Interviewer: Which surface of the target does this binder cover?

Designer: A mostly helical face of the ribosomal processing cysteine protease Prp, from the Terrabacteria group, where hydrophobic side chains lie among serines, threonines and a few charged residues. The 91-residue minibinder covers it with its third and fourth helices. Every structure and binding effect we discuss is computed, not measured.

Interviewer: The target sequence is: MIKVRVTKENDLVLGVKLLGHAMYANRGKDIVCSAASSIVTTTINGILSLNEEGLSYEVTKDGLTISNISSDLTIQKLINNMISLLKELEESYPANVEVK

The starting binder is: ARSYLKILEKFVKLLLKNKSEKKALKAFQKLLKKNGVSAEYIKVFGFPAKAVFKFFDTVSDDLSPEESKEIKITLLKFLIANLEILLEDEA

Co-folded model of the target and the binder:
């Protein structure tokens, strides 16, 4: 199971954590977990292509952490799009994905 | 691996040609089905593809034509790499 944790303040997303599976260790074991990882990595790379300082991220064996998320309106919309898609995935696969 | 590359190249062309998320996704799902991809994988691959479409929809009005093209190519290359890995794991 991938657990997604969202940190907000004043309607701004400050951070997003993915817990339960490492990005590389989950390859090929769980297609839903891989799809969640693809949603997140697509969003990260897209935001960094717009602005190399738009966010920071760290990959560990315990998961992925997104931090230092810009308050720029477009970047915030893109992060919220990512969270919304992860919630749609959770709705379809509640045993595999949890978004809080 | 070689057959998945040709499938992914056709998918890139569909995404660049179609501005409708629904049409592009449906065409991609038909392409995957014709190439023996299981219904479960076809359903799940829709979520990362939708992330790319929604990204483009969000930023398209804020970018020059050149910036938009560069970001589209970057995101499509990344999506292709992710989908290729997932498709190889189905076998």
């Amino acid at each position: 199971m991938i657990k997604v944790r969202v940190t907000k303040e004043n309607d701004l997303v400050l951070g997003v954590k993915l817990l339960g599976h490492a990005m590389y260790a989950n390859r090929g074991k769980d297609i839903v977990c891989s799809a969640a990882s693809s949603i997140v990595t697509t969003t990260i790379n897209g935001i960094l292509s717009l602005n190399e300082e738009g966010l920071s991220y760290e990959v560990t064996k315990d998961g992925l952490t997104i931090s230092n998320i810009s308050s720029d309106l477009t970047i915030q919309k893109l992060i919220n799009n990512m969270i919304s898609l992860l919630k749609e995935l959770e709705e379809s696969y509640p045993a595999n994905v949890e978004v809080k | 691996a070689r057959s998945y590359l040709k499938i992914l190249e056709k998918f890139v062309k569909l995404l660049l040609k179609n501005k409708s998320e629904k049409k592009a996704l449906k065409a991609f799902q038909k392409l995957l089905k014709k190439n023996g991809v299981s219904a479960e994988y076809i359903k799940v691959f829709g979520f990362p593809a939708k992330a790319v479409f929604k990204f483009f929809d969000t930023v398209s009005d804020d970018l020059s034509p050149e910036e938009s093209k560069e970001i589209k190519i970057t995101l499509l290359k990344f999506l292709i790499a992710n989908l290729e890995i997932l498709l190889e794991d189905e076998a």

Each variant changes the parent, meaning the best binder so far, and is compared with it. What does V44->I do in helix 3?

Designer: It is predicted to be neutral. Isoleucine touches the same target residues as valine, I31, V32 and Y93, so the extra carbon finds no new partner. The parent stays.

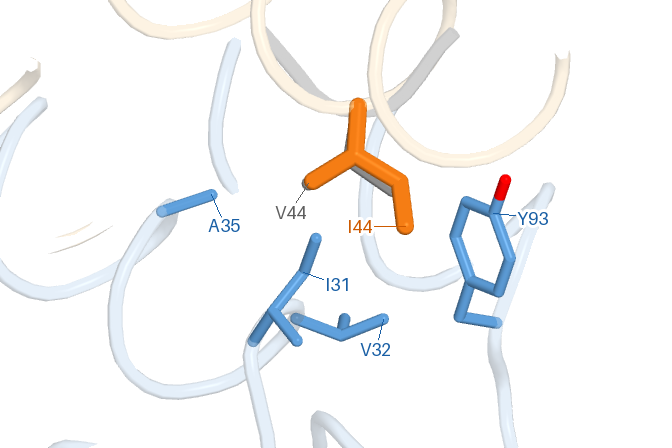
V44->I near target I31, V32, A35 and Y93, with the old side chain gray, the new one orange and target residues blue. Dashes in these pictures mark polar contacts in a single prediction; the text follows the consensus of the predictions, so the two can differ.

Interviewer: And F47->E, in the same helix?

Designer: That is predicted to weaken binding greatly, and is dropped. The phenylalanine rests against target E88 and L89. The variant cannot be placed reliably, so its contacts are unknown, but losing a ring and putting a negative charge near E88 could both hurt.

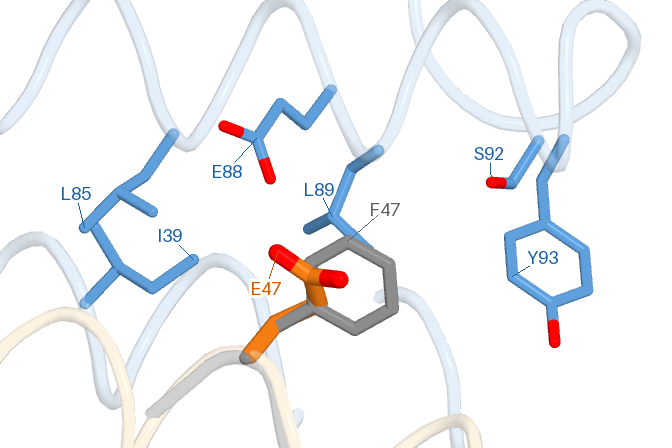
F47->E with target I39, L85, E88, L89 and Y93.

Interviewer: What about N82->E in helix 4?

Designer: This variant is expected to be a stronger binder and becomes the parent. Asparagine touches target S38 and hydrogen-bonds to T41, while glutamate both touches and hydrogen-bonds to S38. Its longer reach may suit that hydroxyl group.

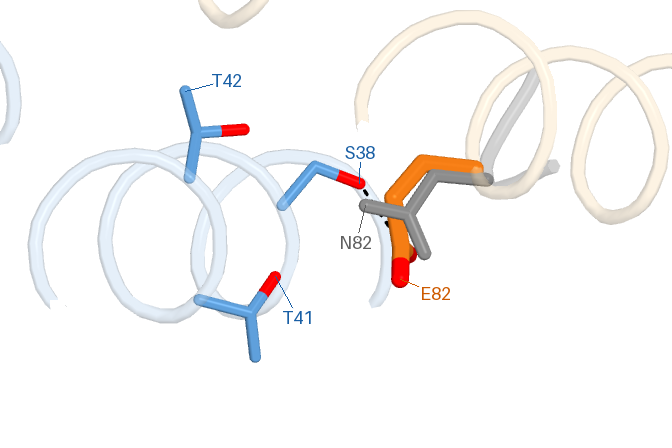
N82->E beside target S38, T41 and T42.

Interviewer: How does F55->Q fare in helix 3?

Designer: It is predicted to be beneficial, and is carried forward. The ring lies against target G46, I47, L50 and L78. Glutamine keeps L78 and hydrogen-bonds to the target backbone at T42, which may repay the lost hydrophobic contact. Nearby, binder V52 gains target T42, while binder A51 loses target I39.

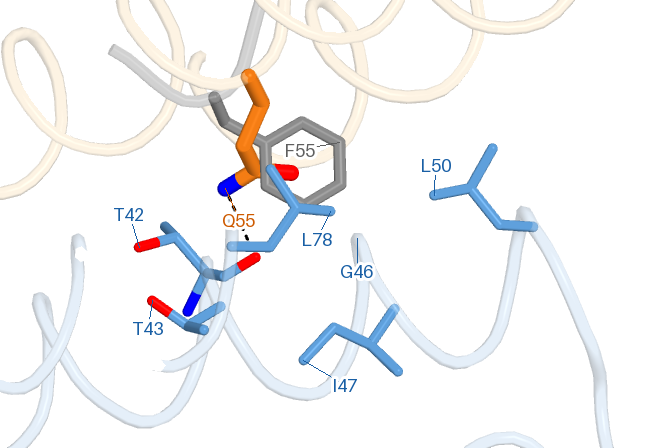
F55->Q among target T42, T43, G46, I47, L50 and L78.

Interviewer: And L63->H, in the loop between those helices?

Designer: A much weaker binder is expected, so leucine stays. It only grazes target L50, whereas histidine presses against target L50 and T74. More contact need not help, perhaps because a ring fits poorly here.

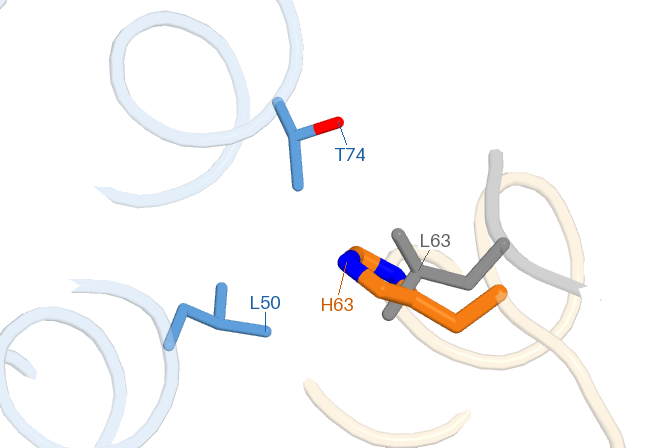
L63->H beside target L50 and T74.

Interviewer: What happens with L75->T in helix 4?

Designer: Predicted binding is about unchanged, and the parent stays. Leucine brushes target G46, and threonine brushes T42 and G46. Such light contact may explain the tolerance, although binder Q55 loses its hydrogen bond to the target backbone.

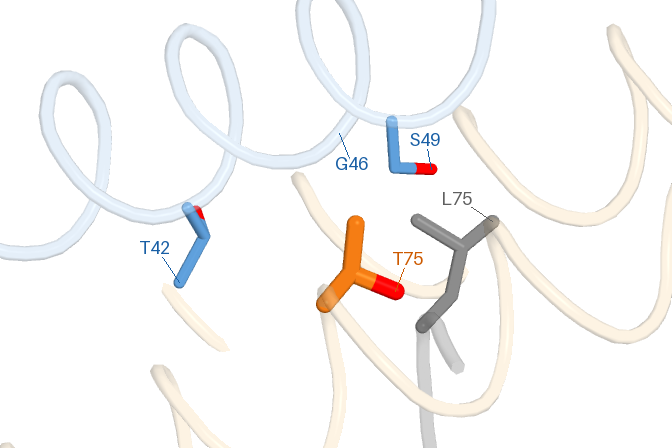
L75->T near target T42, G46 and S49.

Interviewer: And Y41->R in helix 3?

Designer: The change is predicted to be neutral and is not kept. Both side chains lie against target I31, with arginine's long stem presumably standing in for the ring. A hydrogen bond gained between binder T58 and target N81 brings no evident advantage.

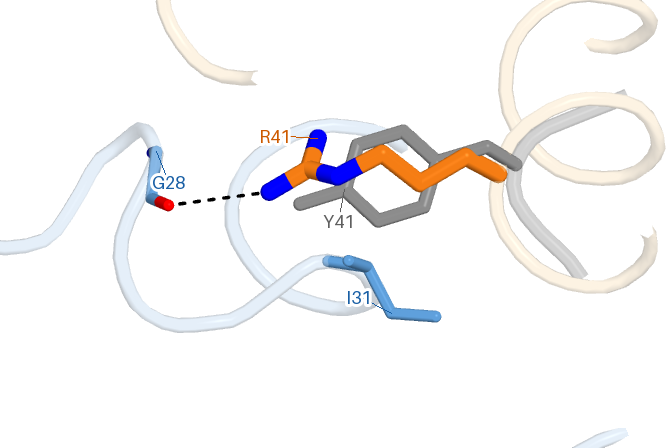
Y41->R with target G28 and I31.

Interviewer: What of T74->S + L75->Y, both in the binder's helix 4?

Designer: Together they are predicted to weaken binding, and are discarded. Serine skims target S49 as threonine does, while tyrosine meets target G46 more fully than leucine. Binder Q55 switches its hydrogen bond from the target's T42 backbone to T43. The ring may crowd this area, but neither change is isolated.

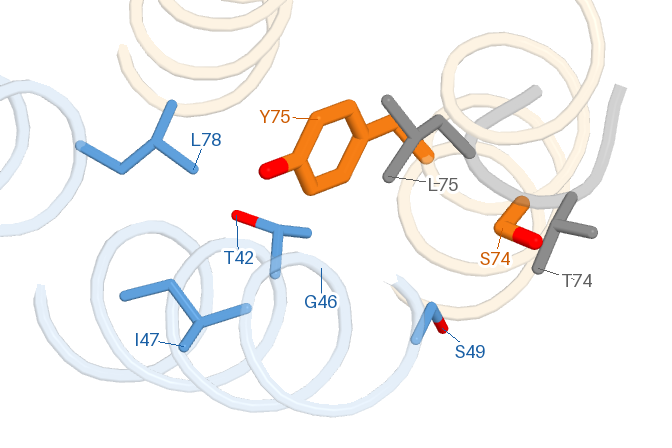
T74->S + L75->Y near target T42, G46, I47, S49 and L78.

Interviewer: How about V44->E?

Designer: It is predicted to be deleterious, so valine stays. In this parent, valine touches target I31 and A35. Glutamate keeps I31 and trades A35 for a hydrogen bond to S34. Since isoleucine is tolerated, the likely cost is placing a charge on a hydrophobic patch.

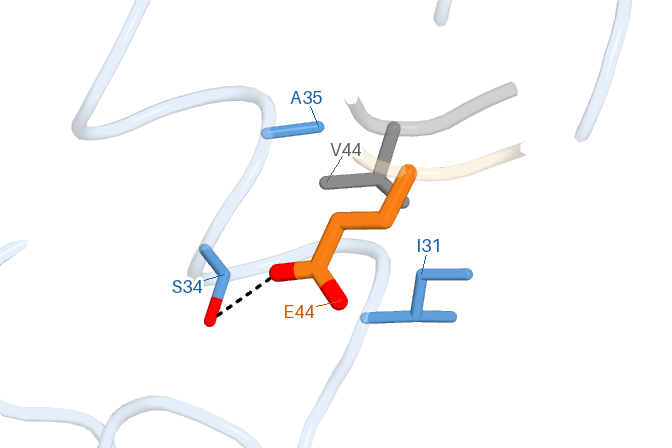
V44->E beside target I31, S34 and A35.

Interviewer: And L86->K, toward the end of helix 4?

Designer: The variant is expected to bind about as well as the parent, which stays. Either residue touches target S34. Lysine can probably offer its carbon chain while leaving its charge in water.

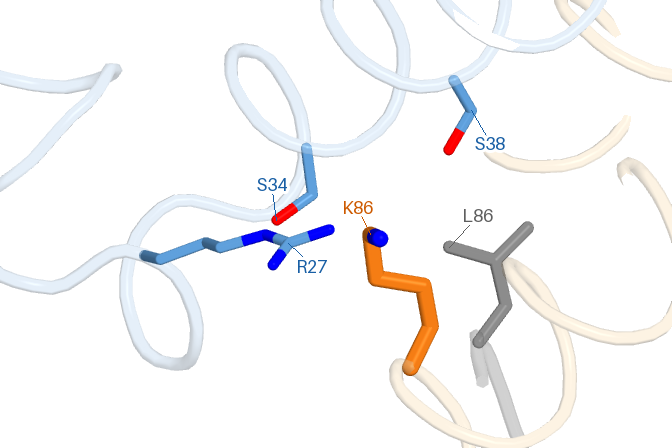
L86->K near target R27, S34 and S38.

Interviewer: What does K54->I + E82->Q do, with a change in each helix?

Designer: The pair is predicted to be neutral and is not adopted. Isoleucine keeps lysine's contact with target N81. In this parent, binder E82 forms a salt bridge with target R27 and touches S38 and T42; glutamine keeps only S38, to which it hydrogen-bonds. The charge may be dispensable, but the binder also shifts on the target, and the changes could offset each other.

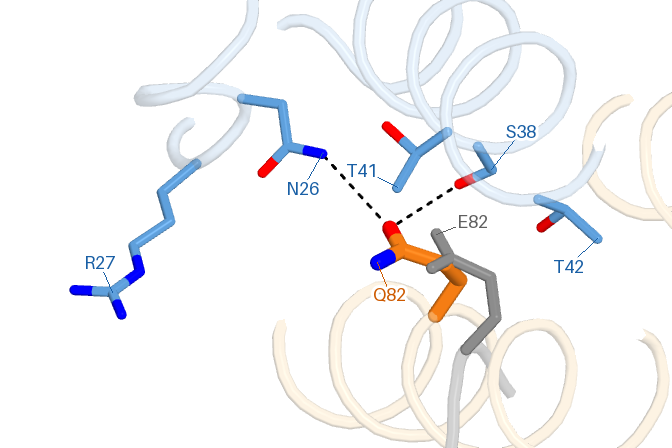
E82->Q with target N26, R27, S38, T41 and T42.

Interviewer: Back in the loop, what about L63->W?

Designer: It is predicted to be strongly deleterious, and is dropped. Tryptophan leans on target L50 more than leucine does, and binder D62 loses contact with target T74. As with histidine, a ring may disturb the loop, though the contacts do not explain so large an effect.

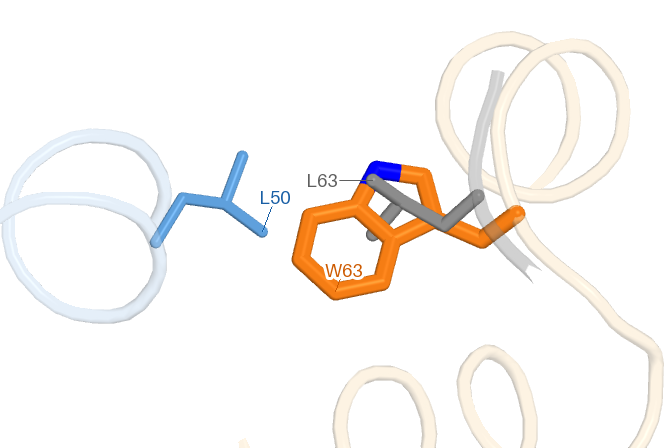
L63->W beside target L50.

Interviewer: And F47->I?

Designer: This is expected to be a far weaker binder, so phenylalanine stays. The parent's ring spans target I39, E88 and L89, while isoleucine yields no trustworthy arrangement of the complex. Taken with the glutamate result, this suggests the site needs the ring's size and shape, beyond mere hydrophobicity.

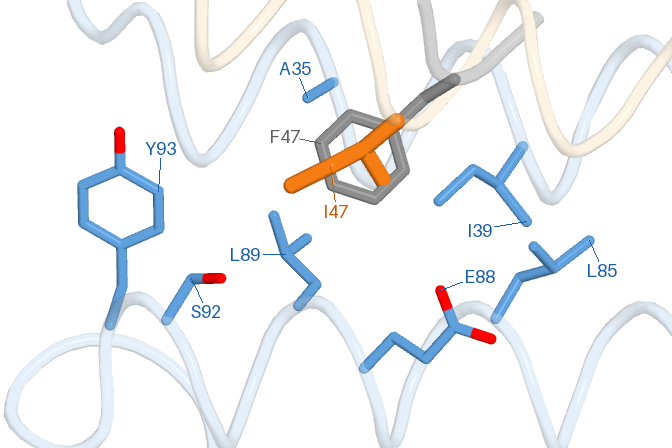
F47->I among target I39, L85, E88, L89 and Y93.

Interviewer: What comes of E82->I?

Designer: Binding is predicted to weaken sharply, and glutamate is retained. Isoleucine gives up the salt bridge to target R27 and the contacts with S38 and T42, finding no lasting partner. A long polar side chain seems to suit this spot, which also fits the asparagine and glutamine results.

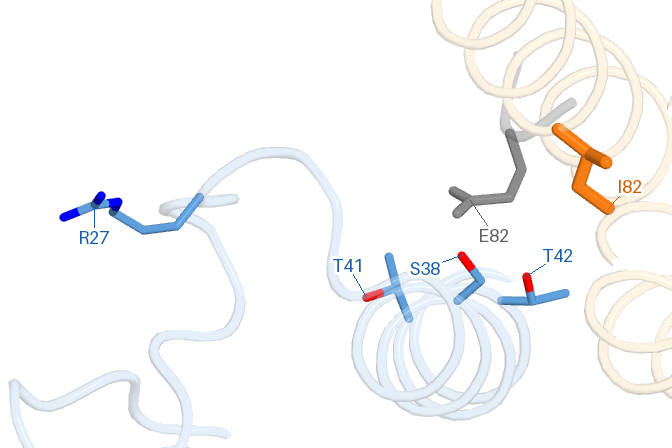
E82->I near target R27, S38, T41 and T42.

Interviewer: And T58->I + L75->I, in helices 3 and 4?

Designer: They are predicted to strengthen binding, and both enter the parent. Binder I58 keeps threonine's contacts with target K77 and L78 and adds N81. Binder I75 settles against target T42 and G46, where leucine only grazes G46. Binder F47 also trades target I39 for S92 and Y93. Closer packing is a plausible reason, but neither change can be credited alone.

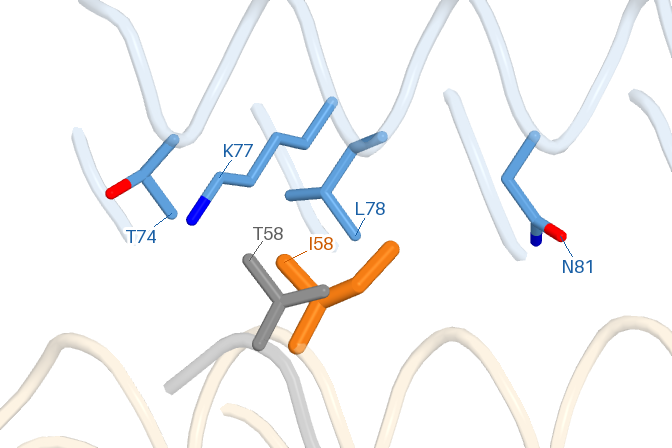
T58->I with target T74, K77, L78 and N81.

Interviewer: How does I71->V fare in helix 4?

Designer: No real change in binding is predicted, and isoleucine stays. Valine reaches the same target residues, G46, S49 and L50, so the extra carbon appears unnecessary.

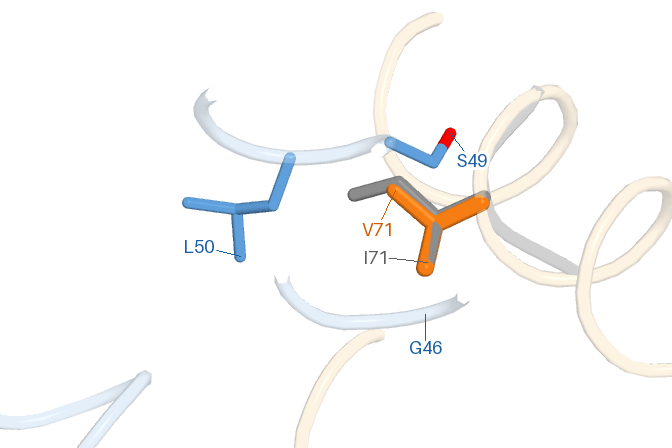
I71->V beside target G46, S49 and L50.

Interviewer: What about E40->D + L79->M, in helices 3 and 4?

Designer: The combination is predicted to be neutral, leaving the parent in place. The shorter aspartate scarcely reaches target I31, which glutamate touches, and methionine meets target T42 as leucine does. Binder I75 loses its contact with that threonine at no apparent net cost.

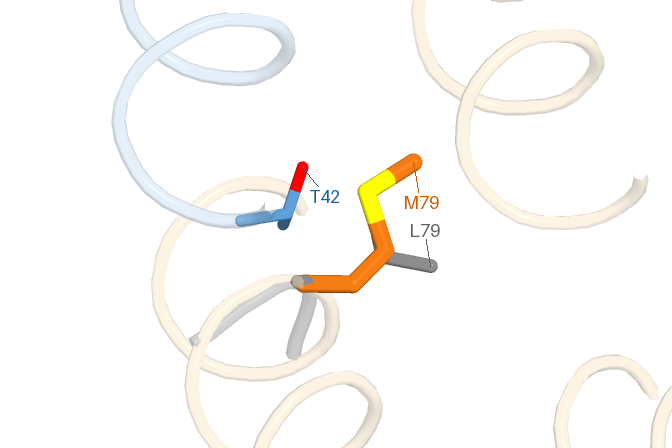
L79->M beside target T42.

Interviewer: Which design is best overall?

Designer: The one carrying F55->Q + T58->I + L75->I + N82->E. It is expected to be a far stronger binder than the start, and its interface is modelled with confidence.

Its sequence is: ARSYLKILEKFVKLLLKNKSEKKALKAFQKLLKKNGVSAEYIKVFGFPAKAVFKQFDIVSDDLSPEESKEIKITILKFLIAELEILLEDEA

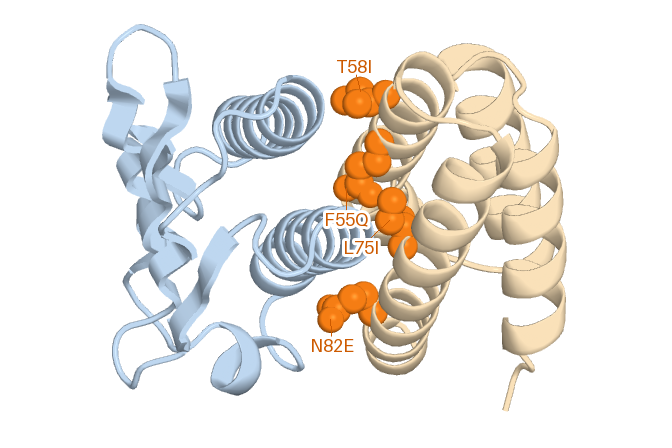
The whole final complex, with the target pale blue, the binder pale orange and side chains that differ from the start as orange spheres.

Interviewer: So what does this target want from a binder?

Designer: The predictions favor phenylalanine at binder position 47, against target E88, L89, S92 and Y93. They favor polar side chains where the target offers polar partners: glutamate at 82, by target R27 and S38, and glutamine at 55, which hydrogen-bonds to target T42 and T43 in the final model. Aliphatic residues suit the other key binder sites, with valine or isoleucine at 44, leucine at 63, and isoleucines together at 58 and 75. Binder positions 41, 71 and 86 tolerate the substitutions tried.

On the binder, the predictions argue against removing the ring at 47, putting a ring at 63, placing a negative charge at 44, or making 82 hydrophobic.